Engineer: The target is mouse transcriptional adaptor 2-like, possibly just one domain, and the binder is a nanobody, both numbered sequentially.

Target: GSSGSSGIDSGLSPSVLMASNSGRRSAPPLNLTGLPGTEKLNEKEKELCQVVRLVPGAYLEYKSALLNECHKQGGLRLAQARALIKIDVNKTRKIYDFLIREGYITKA

Starting binder: QVQLVESGGGLVQAGGSLRLSCAASGFTTSIDYMAWYRQAPGKEREWVAAITSYRGSTKYADSVKGRFTISRDNAKNTVYLQMNSLKPEDTAVYYCYVISSGKYWGQGTQVTVSA

Predicted complex (target, then binder):
């Protein structure tokens, strides 16, 4: 049978997403070159770190904390994620939503 | 293709020790999270211990803290659960759980602790 396509094949890049159509856009994507921990990220995680401007090592620490707590208690609420990784609440939400979407954790 | 093979279960007297192993094979992406769960007869499956691949962070259920130790061999993609000072209430089927590109469960290995 045909292989399932992922649905995204246009090659959307961080620069295209960040630079779209001018305006006062957010800061450019974080350059991950040479940052410790980058080699442990898959492509979607690299994109997350670039766009949200997360240092890979810090992201990996946050991921570990959320994975452990989620699977210890059978789900994780956003408020609990905020209490665990105590960084900017918008970044916490983006990490939490990403981890839910990618199947690493489940909502409580 | 993905396989999780648990081993090391058996019958042991209270106060004894067992070491469980879970060998993970067939993974083409990195393993992010490895854990042990257990299920006693008539009870729900409960989380026991976990270890992440990054920095080897470990966590334990309160009921086993100080008696069980989770560890891993990254070269073999194998996780271990050293169980010391076993009690009859530790009797259960123990399951390996892995998160990588998906969520995977092992077949389980029986641990029976007799008085």
């Amino acid at each position: 049978g045909s292989s399932g396509s992922s649905g995204i094949d246009s090659g959307l890049s961080p620069s295209v997403l960040m630079a779209s159509n001018s305006g006062r856009r957010s800061a450019p994507p974080l350059n991950l070159t040479g940052l410790p921990g980058t080699e442990k990220l898959n492509e979607k995680e690299k994109e997350l770190c670039q766009v949200v401007r997360l240092v890979p090592g810090a992201y990996l620490e946050y991921k570990s904390a959320l994975l452990n707590e989620c699977h210890k208690q059978g789900g994780l609420r956003l408020a609990q994620a905020r209490a665990l990784i105590k960084i900017d609440v918008n970044k916490t939400r983006k990490i939490y939503d990403f981890l839910i979407r990618e199947g690493y954790i489940t909502k409580a | 293709q993905v396989q999780l093979v648990e081993s090391g279960g058996g019958l042991v007297q209270a106060g004894g020790s067992l070491r469980l192993s879970c060998a993970a094979s067939g993974f083409t992406t990195s393993i992010d999270y490895m854990a042990w769960y257990r299920q006693a007869p008539g009870k729900e499956r409960e989380w026991v211990a976990a270890i992440t691949s990054y920095r080897g962070s470990t966590k334990y259920a309160d009921s086993v803290k100080g008696r069980f130790t989770i560890s891993r061999d990254n070269a073999k993609n194998t996780v271990y659960l050293q169980m010391n000072s076993l009690k009859p209430e530790d009797t259960a089927v123990y399951y390996c759980y892995v998160i990588s590109s998906g969520k995977y469960w092992g077949q389980g290995t029986q641990v029976t602790v007799s008085a």

How does it sit?

Analyst: All structures and binding effects here are computed, not measured. The nanobody lies along a helical face of the target. Its CDR2 covers target E61, S64 and N68, CDR1 reaches K63 and L67, and CDR3 and the framework gather around H71.

Engineer: In CDR1, D32 forms a salt bridge with target K63 but sits near the like-charged E45. Evaluate D32G.

Analyst: Predicted affinity decreases sharply, and no reliable pose emerges. The salt bridge probably matters more than any repulsion from E45.

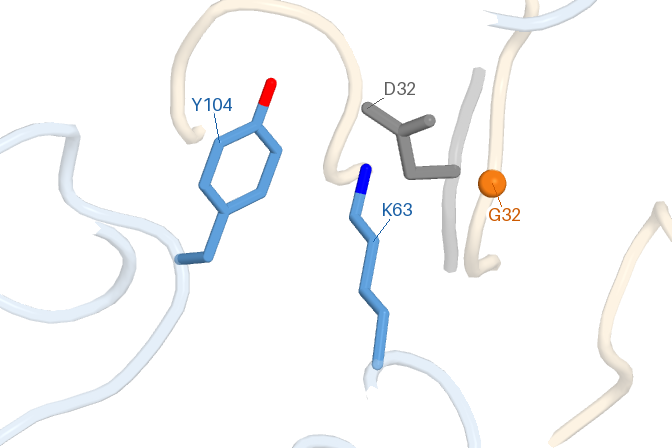
D32G by target K63 and Y104, with old side chains gray, new ones orange and target residues blue. Here and below, any dashes link polar atoms that lie close in one sampled model; the text goes by what most predictions agree on, which may be fewer bonds.

Engineer: Binder Y33 packs against target L67, N68 and H71, S57 grazes N68, and K103 skims the target's G103 loop. Are Y33L, S57Y and K103R tolerated together?

Analyst: Yes, and predicted affinity improves greatly, making this the baseline. L33 keeps L67. Y57 lies against target E61 and S64, hydrogen-bonding to E61 and, through its backbone, to N68. R103 hydrogen-bonds to the backbone of target G103. Binder K59 gains a salt bridge with E69, while T52 loses its hydrogen bond to S64. The added polar contacts may help, but no single change can take the credit.

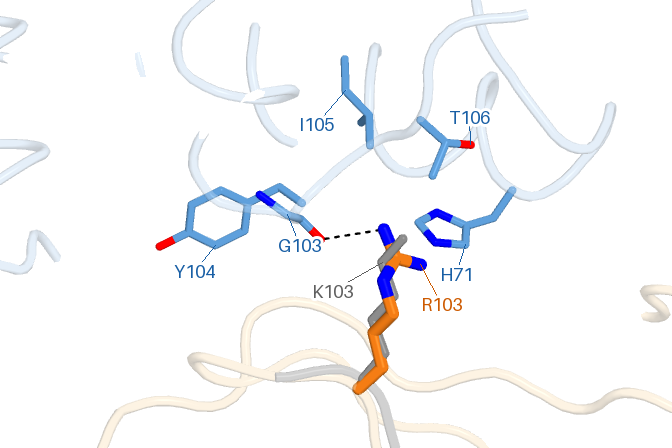
K103R beside target H71 and G103 through T106.

Engineer: Verdict on Y57G, at the tyrosine touching target E61, S64 and N68?

Analyst: Strongly detrimental in the prediction, with no dependable pose. Glycine offers neither ring nor hydroxyl, and may loosen CDR2.

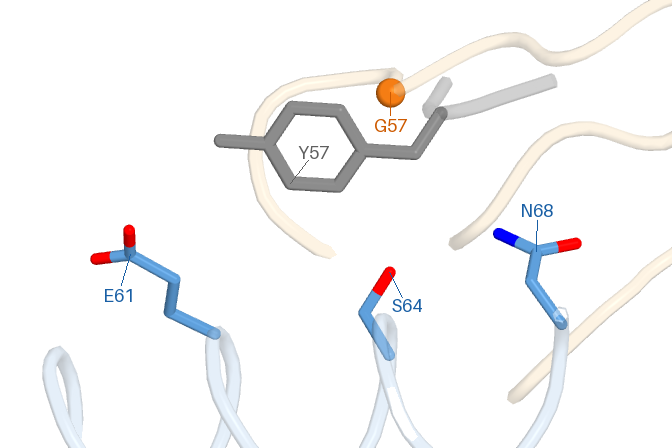
Y57G with target E61, S64 and N68.

Engineer: Does Y57I, replacing that same tyrosine, strengthen the hold?

Analyst: No, modelled binding gets much weaker and the placement is uncertain. Hydrophobic bulk alone seems insufficient, as isoleucine cannot hydrogen-bond to target E61 or lie flat against the helix.

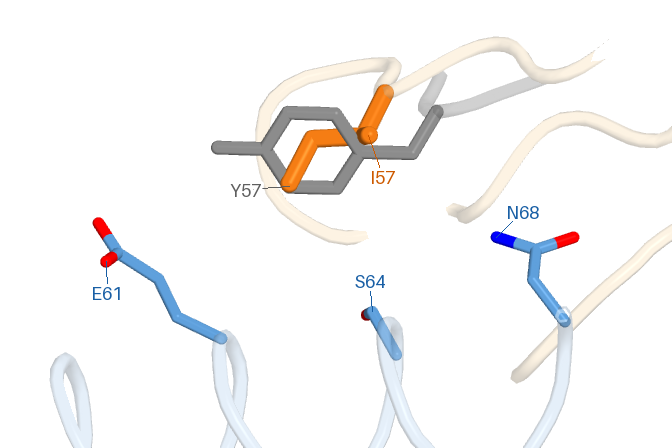
Y57I with target E61, S64 and N68.

Engineer: Binder Y54 packs against target K40, L60 and E61, K59 pairs with E69, and Y97 hydrogen-bonds to H71. Are Y54E, K59A and Y97I together bad news?

Analyst: Yes, predicted binding suffers badly, leaving no trustworthy pose. Two rings and a positive charge go at once, and an acid might land near target E61. Any of these could be responsible.

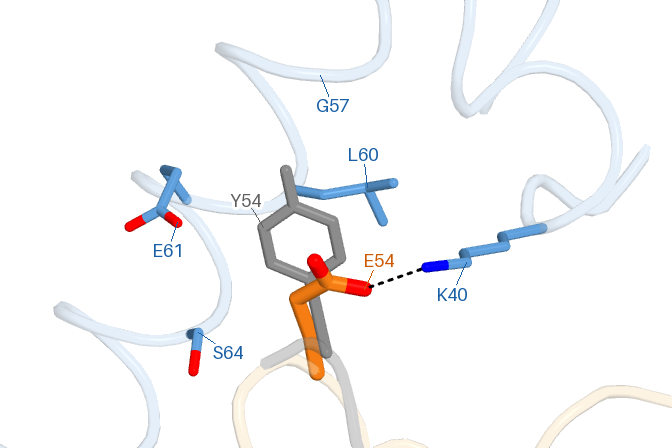
Y54E among target K40, G57, L60, E61 and S64.

Engineer: I51 in CDR2 only brushes target N68. If we make I51Y, do we lose affinity?

Analyst: Yes, predicted affinity falls steeply, without a settled pose. The contacts don't explain it. This position usually faces a nanobody's core, where tyrosine may not fit.

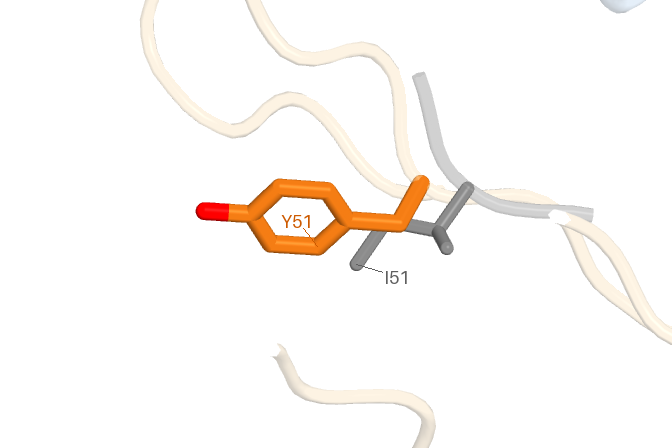
I51Y, with no target residue close enough to draw.

Engineer: T29 in CDR1 and S101 in CDR3 have no steady contact with the target. Evaluate T29R with S101G.

Analyst: Predicted affinity increases, and both enter the baseline. Neither new residue makes steady contact either, so the cause is unclear. Loop shape or overall charge might contribute.

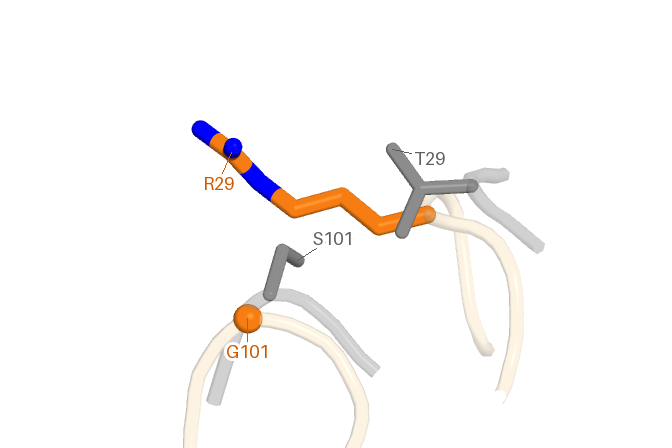
T29R and S101G, with no target residue within drawing range.

Engineer: S53 in CDR2 also lacks a steady partner. Is S53A tolerated?

Analyst: Yes, with predicted affinity about unchanged, so the baseline keeps serine. Alanine makes no lasting contact either, and the hydroxyl appears dispensable.

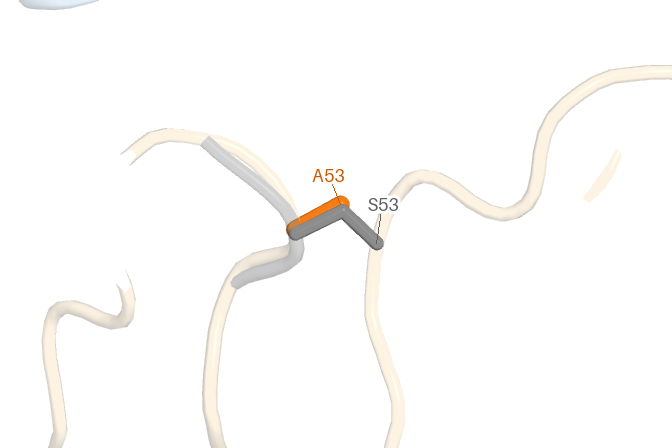
S53A, with no target residue near enough to show.

Engineer: Binder R55 forms a salt bridge with target E61, T58 grazes N68, and Y97 hydrogen-bonds to H71. Verdict on R55A, T58V and Y97F together?

Analyst: Heavily detrimental, as modelled. A55 touches target L60, V58 has no steady partner, and F97 still packs against H71. Binder Y37 picks up a hydrogen bond to H71, but W47 loses its packing there. Giving up the salt bridge and Y97's hydroxyl plausibly costs more than is recovered, though their shares are unknown.

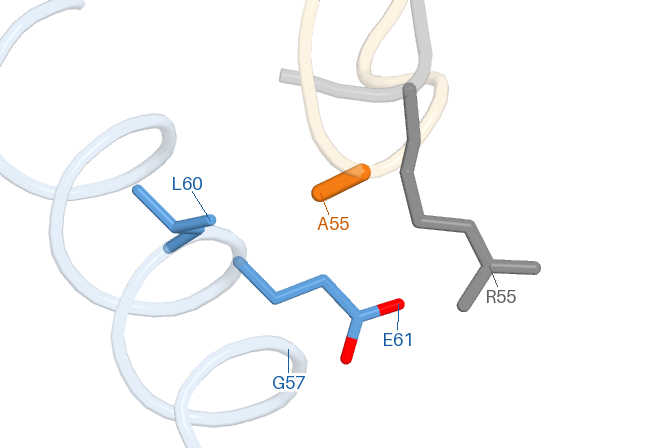
R55A near target G57, L60 and E61, with the old binder laid onto the new pose.

Engineer: Binder I51 skims target N68, and Y54 rests on K40, L60 and E61. Does I51V with Y54S strengthen binding?

Analyst: No, it is predicted to be far weaker, with no clear placement. Serine is probably too small to cover the patch around target L60, though I51V may contribute too.

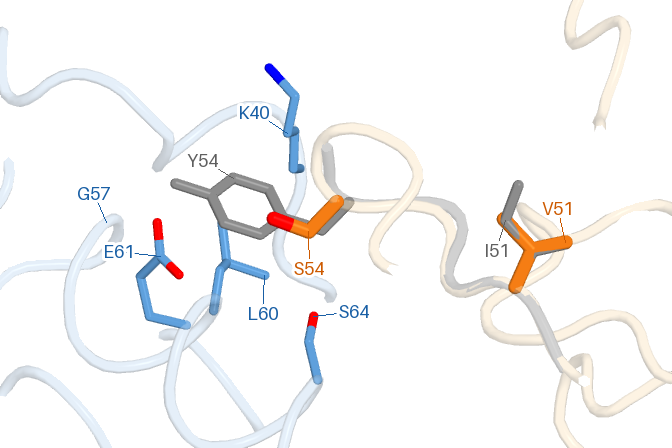
Y54S and I51V laid onto the earlier pose, with target K40, G57, L60, E61 and S64.

Engineer: Binder D32 pairs with target K63 and touches Y104, while K59 pairs with E69 and packs against N68 and K72. Is D32N with K59I bad news?

Analyst: Yes, computed binding suffers severely, and the pose is unresolved. Neither replacement can form a salt bridge. That suggests charge matters, without showing which site matters more.

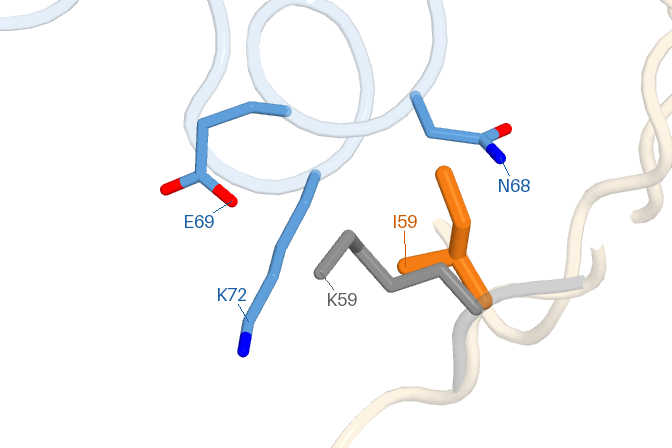
K59I laid onto the earlier pose, by target N68, E69 and K72.

Engineer: Binder L33 now touches target L67 and H71, and Y97 bonds to H71. If we make L33V and Y97L, do we lose affinity?

Analyst: Yes, predicted affinity drops a long way, and no convincing pose remains. Valine has less reach and leucine lacks tyrosine's ring and hydroxyl, so either could weaken the fit around target H71.

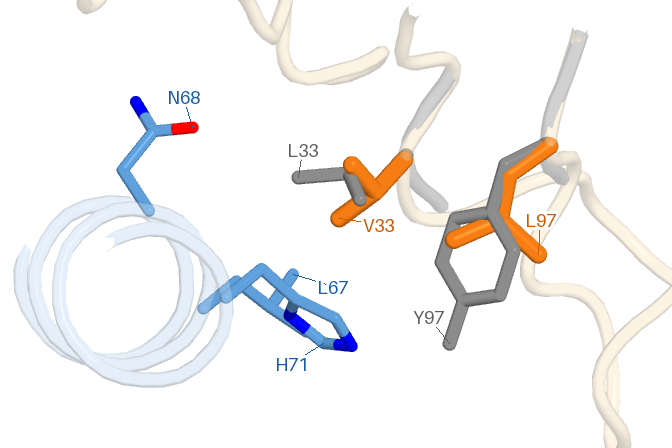
L33V and Y97L laid onto the earlier pose, by target L67, N68 and H71.

Engineer: T52 in CDR2 packs against target S64. Evaluate T52N.

Analyst: Predicted affinity decreases greatly, with no reliable placement. Threonine's compact shape may suit this close approach to the helix better than a longer amide.

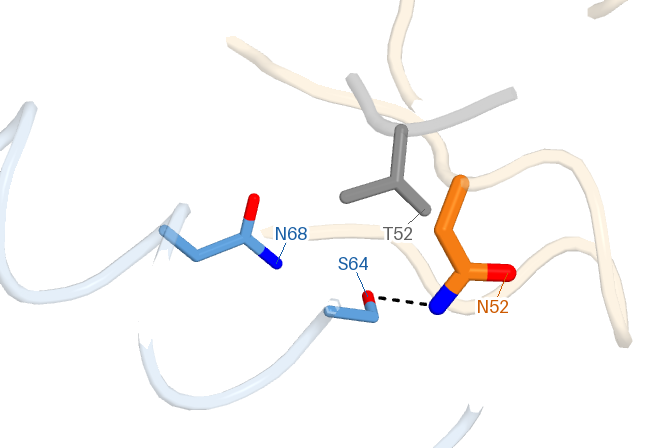
T52N beside target S64 and N68.

Engineer: I99 in CDR3 packs against target H71 and Y104. Is I99L tolerated?

Analyst: Yes, and predicted affinity improves, so it joins the baseline. L99 keeps Y104 but leaves H71, and binder R103 adds a hydrogen bond to the backbone of target Y104. Binder D32 moves away from E45 and packs less against K63, keeping its salt bridge. Leucine's different branching may let CDR3 settle against the target loop.

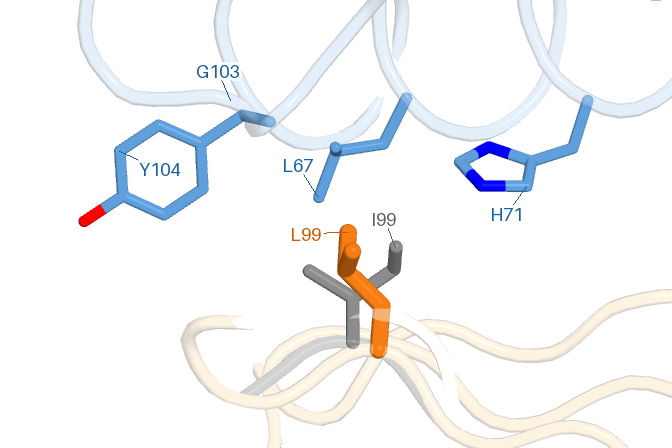
I99L among target L67, H71, G103 and Y104.

Engineer: Binder D32 pairs with target K63, T52 touches S64, and Y57 hydrogen-bonds to E61. Verdict on D32G, T52I and Y57F together?

Analyst: Very detrimental in the prediction, and the pose shifts. G32 only brushes target L67 and Y104, I52 packs against S64 and L67, and F57 against L60 and S64. Binder Y54, R55 and F57 all lose touch with target E61. New contacts elsewhere apparently don't compensate. D32G fared badly alone, so the other two cannot be judged separately.

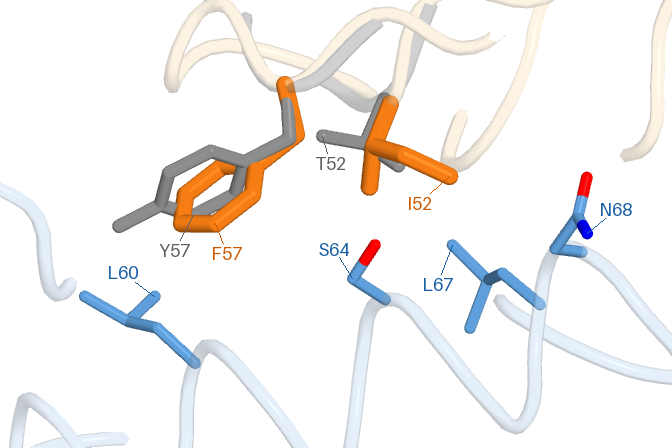
Y57F and T52I by target L60, S64, L67 and N68, with the old binder laid onto the new pose.

Engineer: Binder L33 rests on target L67 and H71, and T58 grazes N68. Does L33G with T58V strengthen the hold?

Analyst: No, expected binding gets much weaker, and the pose is in doubt. Glycine would leave target L67 less covered, but T58V also features in an earlier setback, so the blame stays open.

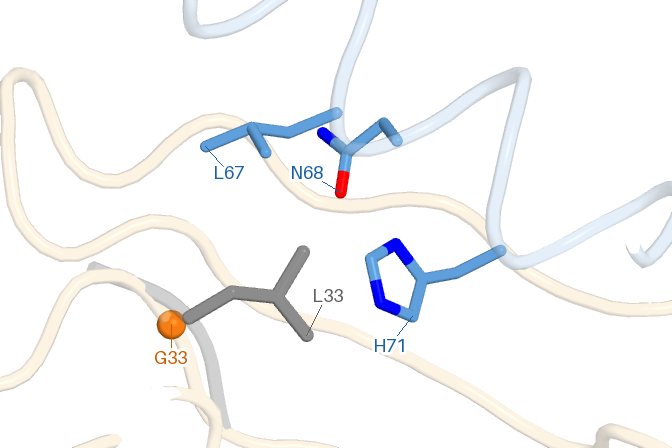
L33G laid onto the earlier pose, by target L67, N68 and H71.

Engineer: Which design comes out best?

Analyst: The one carrying T29R, Y33L, S57Y, I99L, S101G and K103R. It has a confidently modelled interface and is predicted to bind far better than the start.

Final binder: QVQLVESGGGLVQAGGSLRLSCAASGFTRSIDLMAWYRQAPGKEREWVAAITSYRGYTKYADSVKGRFTISRDNAKNTVYLQMNSLKPEDTAVYYCYVLSGGRYWGQGTQVTVSA

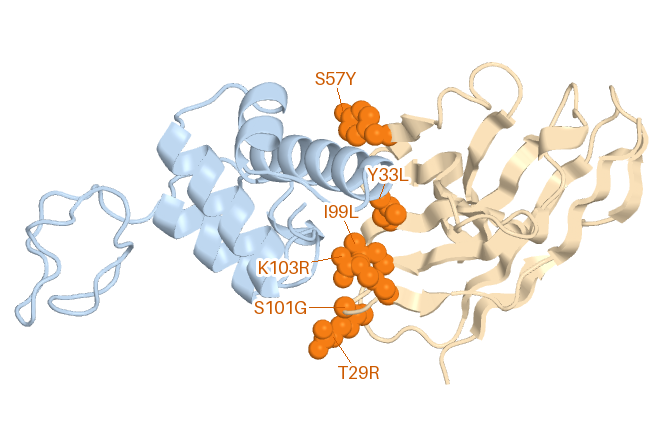
The final complex, target pale blue and binder pale orange, with side chains that differ from the start as orange spheres.

Engineer: So what does this target want from a binder?

Analyst: The predictions favor complementary charges along the helix, with binder D32 against target K63, R55 against E61 and K59 against E69. Between them, they favor tyrosines at binder 54 and 57 around target E61, and a compact threonine at 52 against S64. Target H71 is enclosed by binder L33, W47 and the hydrogen-bonding Y97, with L33 also covering L67. At the target loop, leucine at binder 99 packs against Y104, while arginine at 103 bonds to the backbone.

The single changes argue against glycine at binder 32 or 57, isoleucine at 57, asparagine at 52 and tyrosine at 51. Neutralizing the salt bridges or trimming side chains at 33, 54 and 97 also looks unfavorable, though that evidence comes mostly from combined changes.